# Designing a minibinder for a RelE/ParE family toxin

The binder covers a patch of β-strands and adjoining loops on a type II toxin-antitoxin system toxin of the RelE/ParE family. This surface mixes hydrophobic side chains with histidines and charged groups.

Target sequence: MAKDPQVPRPTRKSEYTIVFASEGARKGWQDLAATIRGPLADTWDFLIRTPTERTPTNYPLKGEELGIITRAGTRHVRWQHKPTARGDARIWFYVAGQTVFLEQVHTRHPNQTK

Starting binder, a 73-residue helical protein: QNVEDLSYMEMLKKLQKIDELFDKFGGSGPLADEYYEPSDKVFDAIVNDDKKKAAYYLKKALVIKKILEELAQ

In silico complex, binder last:
């Protein structure tokens, strides 16, 4: 296997790791990367640094049904992040330890060929 | 069916089924454009815990689903 010539991005110990918690989230993230690359890059930076900072576009969902997600018997807070304030995309995630788990990525648009 | 009796996750599942129908039918056009507005408003209403508004816009989205189903037949 040829080594990647790219210099790895240095990270701080305080940064989070982002992982997919479902294939639906993977597919949705790929669609967003193709359609809103810039805002999604900003979203990546936000999620690795301050995923639980409350802002107008990043906040915990309300109520027992939406606000809680259970995984392996553990209850987690479900958060919503909007990569653009006026766009329709929504990322639903939870945080456990130093990891951001992307649970659902709602694109709300047809693919880029629309 | 009384959409006001649905849970929020059930409402979202109904929207997902409509999204899947549009994907199967070819994905775009004036009908899809008319669907996205009430669909987005269901999401906004659910996130704001406004079930009456969510049900209102879900009914609008379901009318569009019926039109799409008739066109697909």
């Amino acid at each position: 296997m040829a080594k990647d010539p790219q210099v790895p991005r240095p990270t701080r110990k305080s940064e989070y790791t982002i992982v997919f918690a479902s294939e639906g989230a993977r597919k949705g993230w790929q669609d967003l990367a193709a359609t809103i690359r810039g805002p999604l890059a900003d979203t990546w930076d936000f999620l690795i640094r301050t995923p639980t900072e409350r802002t107008p576009t990043n906040y915990p969902l309300k109520g027992e049904e939406l606000g809680i997600i259970t995984r392996a018997g553990t209850r987690h807070v479900r958060w919503q992040h909007k990569p653009t304030a006026r766009g329709d995309a929504r990322i639903w995630f939870y945080v456990a330890g130093q990891t951001v788990f992307l649970e659902q990525v709602h694109t709300r648009h047809p693919n880029q060929t629309k | 069916q009384n959409v006001e009796d649905l849970s929020y996750m059930e409402m979202l599942k109904k929207l997902q089924k409509i999204d899947e129908l549009f994907d199967k039918f070819g994905g775009s056009g004036p009908l899809a454009d008319e669907y996205y507005e009430p669909s987005d408003k269901v999401f906004d209403a659910i996130v704001n815990d406004d079930k009456k508004k969510a049900a209102y816009y879900l009914k609008k989205a379901l009318v569009i689903k019926k039109i799409l189903e008739e066109l697909a037949q």

All structures and changes in binding described here come from computation, not measurement. Each variant is built on the best design so far and compared with it.

## p.Phe43Met

What happens when a flexible methionine replaces the aromatic ring at binder position 43, in helix 2?

Prediction: The variant is superior by the score and is carried forward. Phe43 lies against the target's Arg90, Trp92, His106 and Arg108, and Met43 keeps all but Arg108. A pliable chain may settle more easily into this site as the binder currently sits.

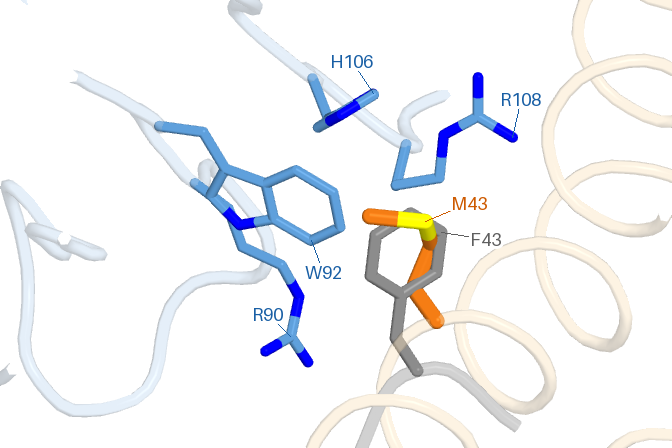
The site of p.Phe43Met, with the old side chain gray, the new one orange, and target residues Arg90, Trp92, His106 and Arg108 blue. In every panel, a dashed line is a polar contact in that particular model; some don't hold up in repeat predictions, and the text doesn't count them.

## p.Tyr36Glu/p.Ser39Asp

How do two more acidic residues in helix 2 fare?

Prediction: The effect is negative. Tyr36 rests on the target's Arg108, His109 and Pro110, whereas Glu36 ends up near the like-charged target Asp88. Asp39 loses the serine's hydrogen bond to Arg108 and finds no lasting partner. Either mutation could be responsible.

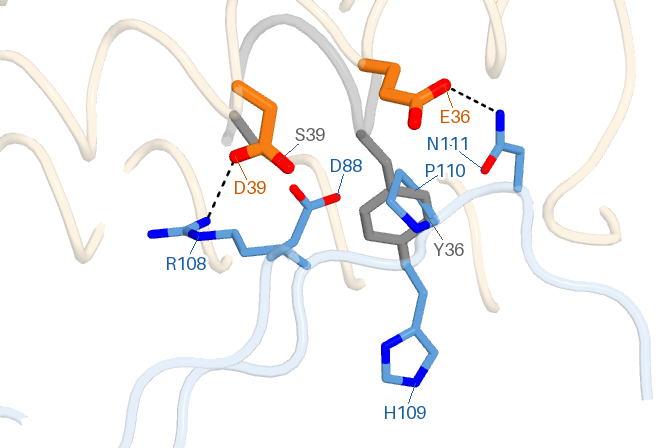
The p.Tyr36Glu/p.Ser39Asp sites, with target Asp88, Arg108, His109 and Pro110.

## p.Gly27Tyr/p.Asp40Tyr

What follows from placing tyrosines in the loop after helix 1 and in helix 2?

Prediction: The pair is computed to be strongly unfavorable, and no reliable binding arrangement emerges. Beforehand, Gly27 only grazes the target's Asn111, while Asp40 touches its Asp88 and Arg108. The rings may be too bulky, but their effects cannot be separated.

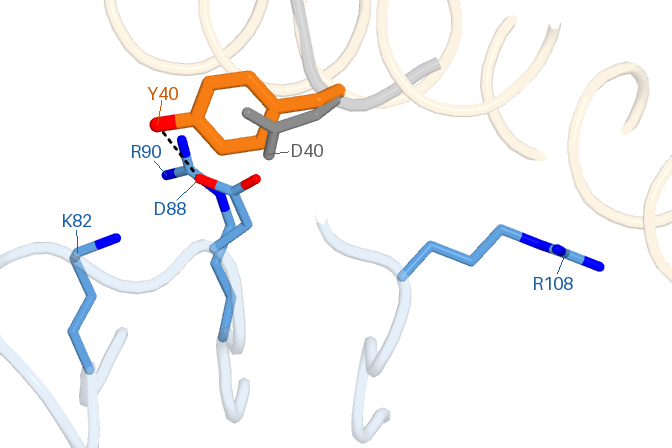
The p.Asp40Tyr site, with target Lys82, Asp88, Arg90 and Arg108.

## p.Val47Asp

Can aspartate stand in for valine near the end of helix 2?

Prediction: The variant is far inferior by the score and cannot be placed on the target with confidence. Val47 leans on the target's Leu61, and stripping water from a carboxylate beside that leucine is probably costly.

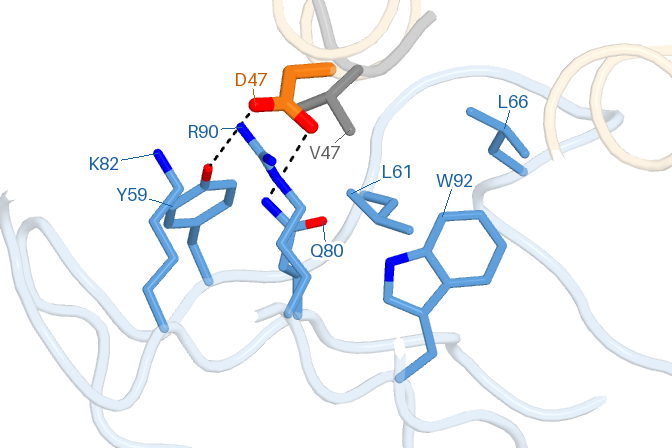
The p.Val47Asp site, with target Tyr59, Leu61, Leu66 and Trp92.

## p.Val47Ala

What about alanine at the same position?

Prediction: The effect is positive, and the mutation is kept. In place of valine's contact with Leu61, Ala47 forms a backbone-to-backbone hydrogen bond with the target's Lys62. Binder Asp49 gains contact with Lys62 and Gly63, and binder Lys51 pairs with target Glu65, although binder Ser7 and Met9 lose their hold on that glutamate. The smaller nonpolar side chain seems to let the helix end approach the target loop.

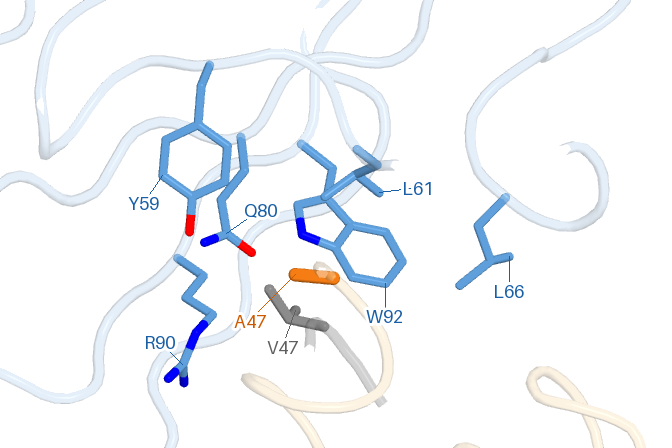
The p.Val47Ala site, with target Tyr59, Leu61, Leu66 and Trp92.

## p.Asp44Ile

How does a hydrophobic side chain do at position 44 of helix 2?

Prediction: It is computed to be highly unfavorable, leaving the binder's placement uncertain. Asp44 forms a salt bridge with the target's Arg90. Isoleucine cannot, which likely removes an important anchor.

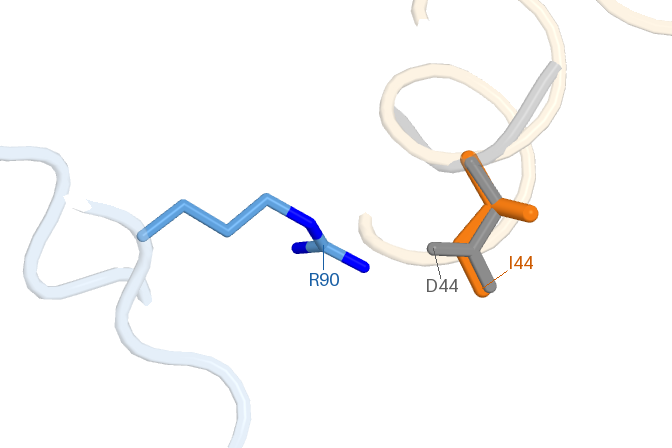
The p.Asp44Ile variant laid onto the earlier design's pose, beside target Arg90.

## p.Leu12Tyr/p.Pro30Ala/p.Asp44Glu

What comes of combining a tyrosine in helix 1 with an alanine and a longer acid in helix 2?

Prediction: The variant is inferior by the score. The binder shifts, and Tyr12 adds target Leu66 to the leucine's contact with Trp92. Glu44 lies against target Tyr59 instead of bridging to Arg90, and binder Tyr8 loses its backbone hydrogen bond to Glu65. Position 30 has no stable target contact either way. The lost polar links may matter, but no mutation is isolated.

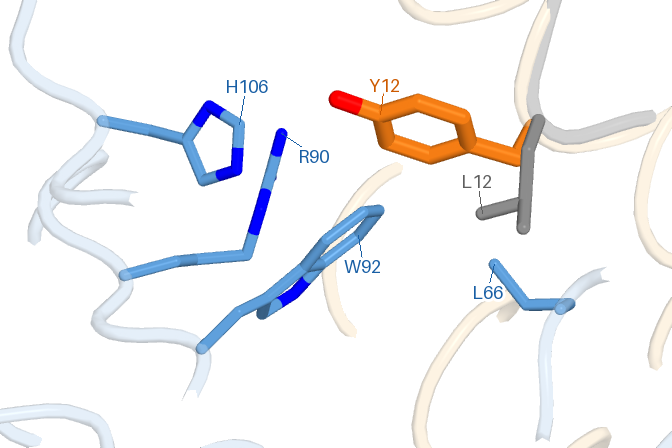
The p.Leu12Tyr site, with the old binder laid onto the new pose, and target Leu66, Arg90, Trp92 and His106.

## p.Met43Ile/p.Lys59Tyr

What if position 43 becomes β-branched while helix 3 gains a tyrosine?

Prediction: The effect is strongly negative. Ile43 adds target Trp92 and Arg108 to methionine's current contacts with Arg90 and His106, but binder Ala47 loses its backbone bond to Lys62. Neither residue at binder position 59 steadily touches the target. Isoleucine might hold the helix end away, or tyrosine might disturb the fold.

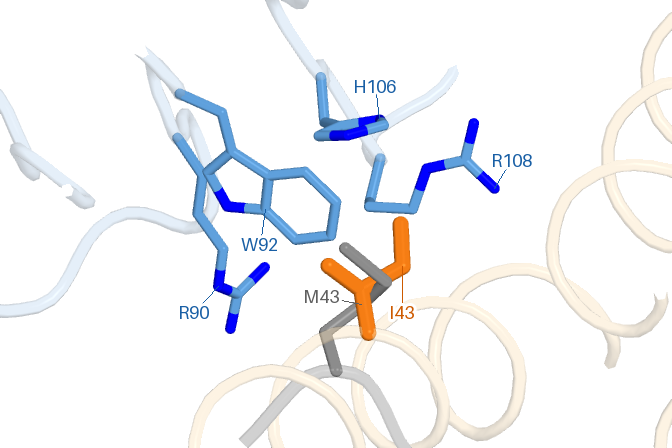
The p.Met43Ile site, with target Arg90, Trp92, His106 and Arg108.

## p.Gly27Ala

Does adding a methyl group to the loop after helix 1 matter?

Prediction: The effect is about neutral, and glycine stays. Both residues merely brush the target's Asn111, so the loop apparently tolerates a small side chain without profiting from it.

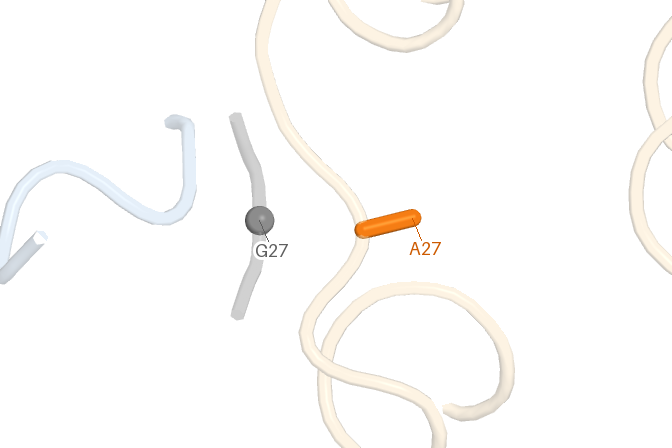
The p.Gly27Ala site, with the old binder laid onto the new pose and no target residue near enough to draw.

## p.Asp40Trp

How does tryptophan fare at position 40 of helix 2?

Prediction: It is computed to be very unfavorable, with no dependable model of the complex. Asp40 sits against the like-charged target Asp88 but also forms a salt bridge with Arg90. Tryptophan gives up that bridge and, like the earlier tyrosine, may be too broad and rigid for the space.

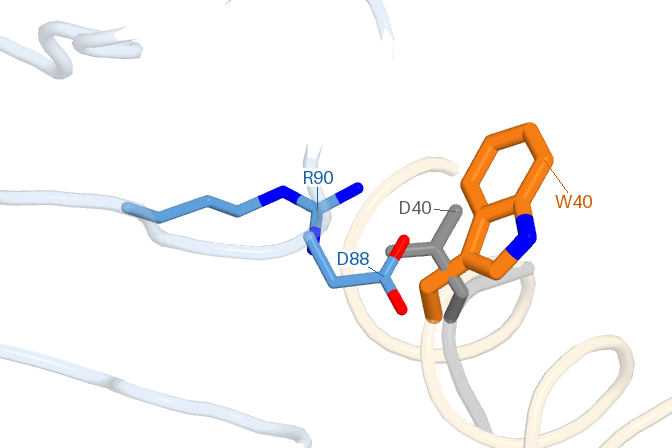
The p.Asp40Trp variant laid onto the earlier design's pose, with target Asp88 and Arg90.

## p.Leu12Gln

What does a polar side chain do at position 12 of helix 1?

Prediction: The variant is markedly inferior by the score. Leu12 rests on the target's Trp92, while Gln12 instead touches and hydrogen-bonds to its His106. Binder Met9 now reaches Trp92, but neither gain appears to replace leucine's hydrophobic fit against the ring.

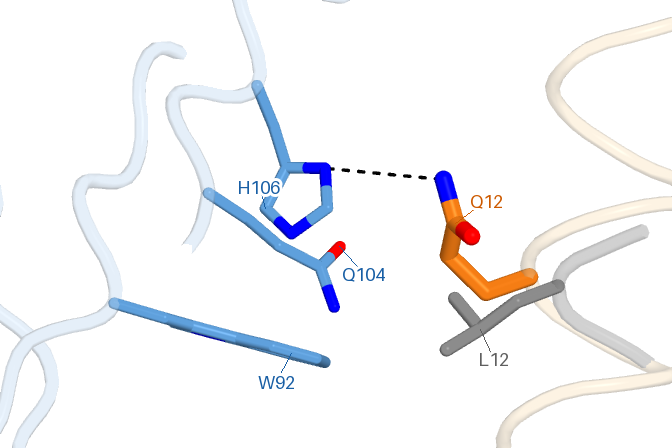
The p.Leu12Gln site, with target Trp92, Gln104 and His106.

## p.Asp40Met/p.Ile46Leu

What happens with methionine at 40 and leucine at 46, both in helix 2?

Prediction: The pair is computed to be favorable and joins the best design so far. Met40 trades the Arg90 salt bridge and the charge conflict with Asp88 for broad contact with target Asp88, Ala89, Arg90, His106 and Thr107. Leu46 keeps isoleucine's contact with target Leu66 and adds Trp92.

The binder shifts: its Asp19 and Ser39 release Arg108, Asp19 hydrogen-bonds to His106, and its Asp23 pairs with target Lys27. Closer nonpolar packing plausibly helps, though the credit cannot be divided.

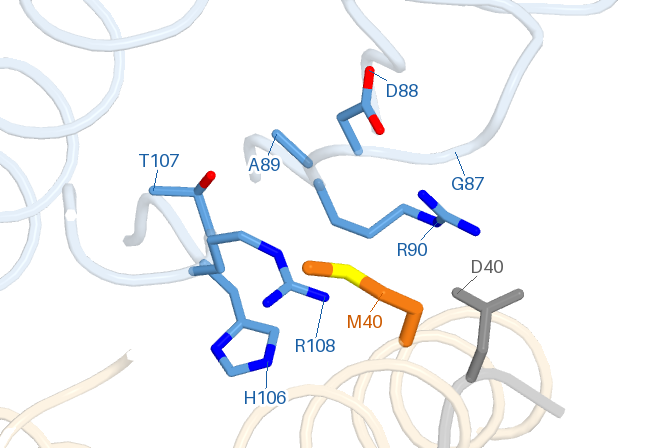
The p.Asp40Met site, with target Asp88, Ala89, Arg90, His106 and Thr107.

## p.Leu58Ala

What is the effect of trimming a leucine in helix 3?

Prediction: The effect is sharply negative, and the binder's position becomes uncertain. Leu58 has no consistent target contact, so the interface does not explain this. It may support the binder's own core.

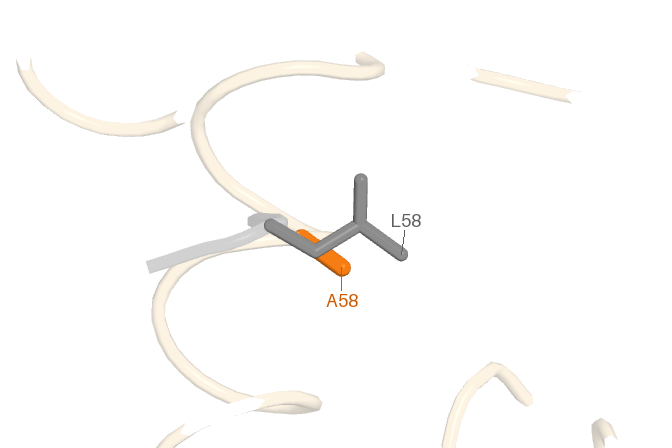
The p.Leu58Ala site, with no target residue near enough to draw.

## p.Met9Lys

How is a positive charge received early in helix 1?

Prediction: The variant is far inferior by the score and yields no trustworthy docking arrangement. Met9 only skims the target's Leu66, too little contact to explain the result. Lysine may be poorly suited to nonpolar surroundings there.

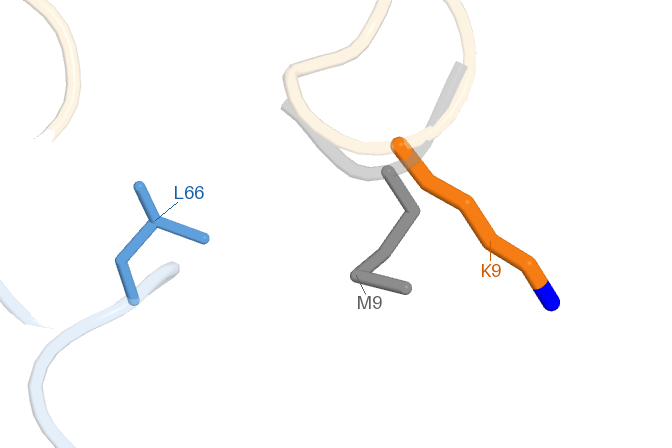
The p.Met9Lys site, beside target Leu66.

## p.Ser7Ala/p.Lys51Arg

What about alanine just before helix 1, together with arginine in helix 3?

Prediction: The effect is positive, and both mutations are retained. Position 7 hardly meets the target's Glu65 before or after. Lys51 by now has no steady partner, whereas Arg51 forms a salt bridge with Glu65. Arginine's reach is a plausible explanation, although it is not tested alone.

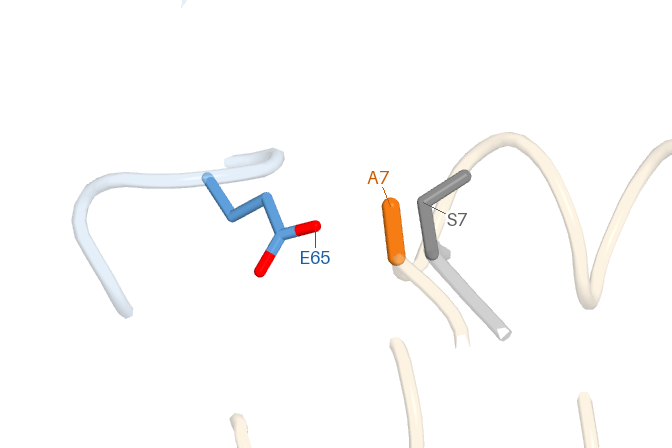
The p.Ser7Ala site, beside target Glu65.

## p.Tyr8His

Can histidine take tyrosine's place at the start of helix 1?

Prediction: It is computed to be strongly unfavorable. Both residues contact the target's Glu65 and Leu66 and make a backbone hydrogen bond to Glu65. Binder Met40 loses touch with Asp88, but the contacts leave so large a drop unexplained. The smaller, more polar ring may cover Leu66 less well.

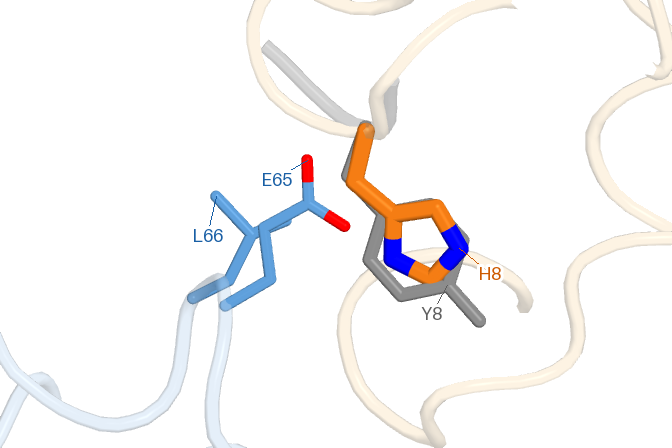
The p.Tyr8His site, with target Glu65 and Leu66.

## p.Gly27Asn/p.Tyr36Asn/p.Met43Phe

What results from asparagines in the loop and helix 2, with phenylalanine restored at 43?

Prediction: The variant is superior by the score and becomes the best design so far. Position 27 stays peripheral, grazing target Gln112 and Thr113 instead of His109. Asn36 gives up tyrosine's contacts with His106 and Thr107, keeps Arg108, and hydrogen-bonds to the backbone of His109. Phe43 adds target Gln104 to methionine's Arg90, Trp92 and His106.

Binder Asp19 and Phe22 also engage His109, perhaps using room freed at position 36. Since methionine was preferred earlier, the choice at 43 may depend on its neighbors, but this variant does not isolate it.

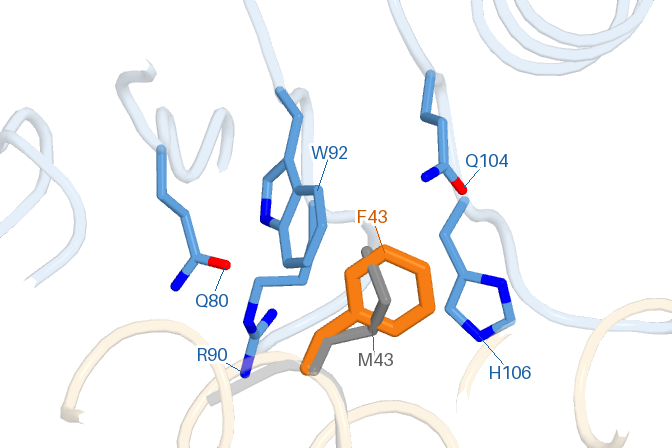
The p.Met43Phe site, with target Arg90, Trp92, Gln104 and His106.

## p.Asn36Tyr/p.Met40Asp

What happens when positions 36 and 40 revert to their starting residues?

Prediction: The effect is strongly negative. Tyr36 touches target His109 but lacks asparagine's bond to its backbone. Asp40 regains the Arg90 salt bridge, along with the charge conflict at Asp88, and loses most of methionine's contacts. The binder shifts toward Arg108, and its Asp19 and Phe22 leave His109. Together, Asn36 and Met40 appear to support the preferred arrangement.

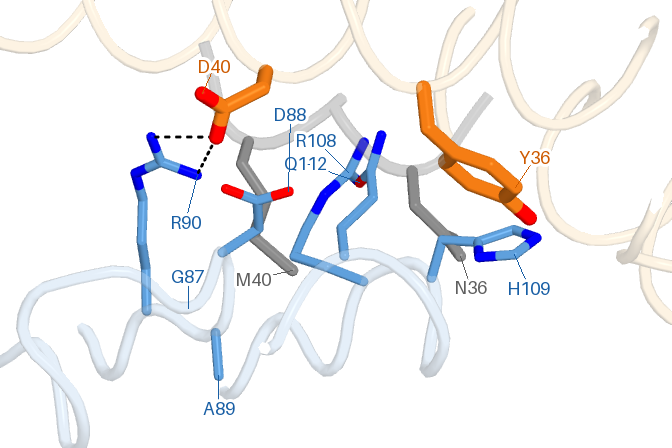
The p.Asn36Tyr/p.Met40Asp sites, with target Asp88, Arg90, Arg108 and His109.

## The best design

The best design overall carries p.Ser7Ala/p.Gly27Asn/p.Tyr36Asn/p.Asp40Met/p.Ile46Leu/p.Val47Ala/p.Lys51Arg. It is far superior to the start by the score, and its interface is predicted with confidence.

Final sequence: QNVEDLAYMEMLKKLQKIDELFDKFGNSGPLADEYNEPSMKVFDALANDDRKKAAYYLKKALVIKKILEELAQ

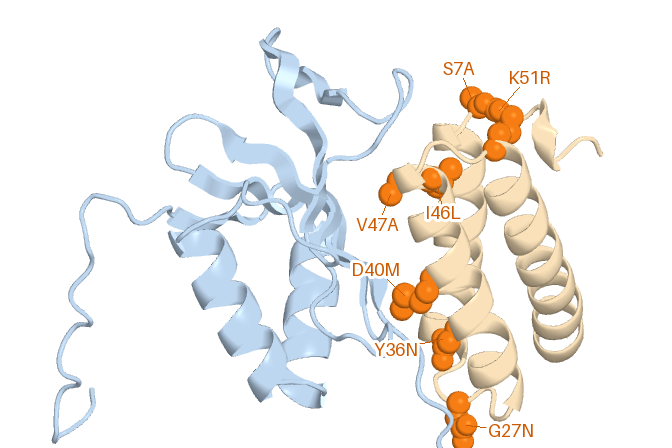
The whole final complex, with the target pale blue, the binder pale orange, and side chains that differ from the start as orange spheres.

## What does this target want from a binder?

The predictions favor a hydrophobic center: binder Leu12, Phe43 and Leu46 against target Trp92, with Tyr8 and Leu46 covering target Leu66. Position 43 accommodates methionine as well as phenylalanine. At 40, the preferred designs lay a flexible, uncharged methionine along target Arg90 and His106, and at 47 a small alanine allows backbone bonding to target Lys62.

Around this center, they favor polar links from binder Asp44 to target Arg90, Arg51 to Glu65, and Asp23 to Lys27. A compact Asn36 joins binder Asp19 and Phe22 around target His109.

The predictions argue against large rings at 40, a charge at 9 or 47, a polar residue at 12, histidine at 8 and loss of the aspartate at 44. Acids facing target Asp88 look doubtful too. They also favor keeping Leu58, even though it makes no steady contact with the target.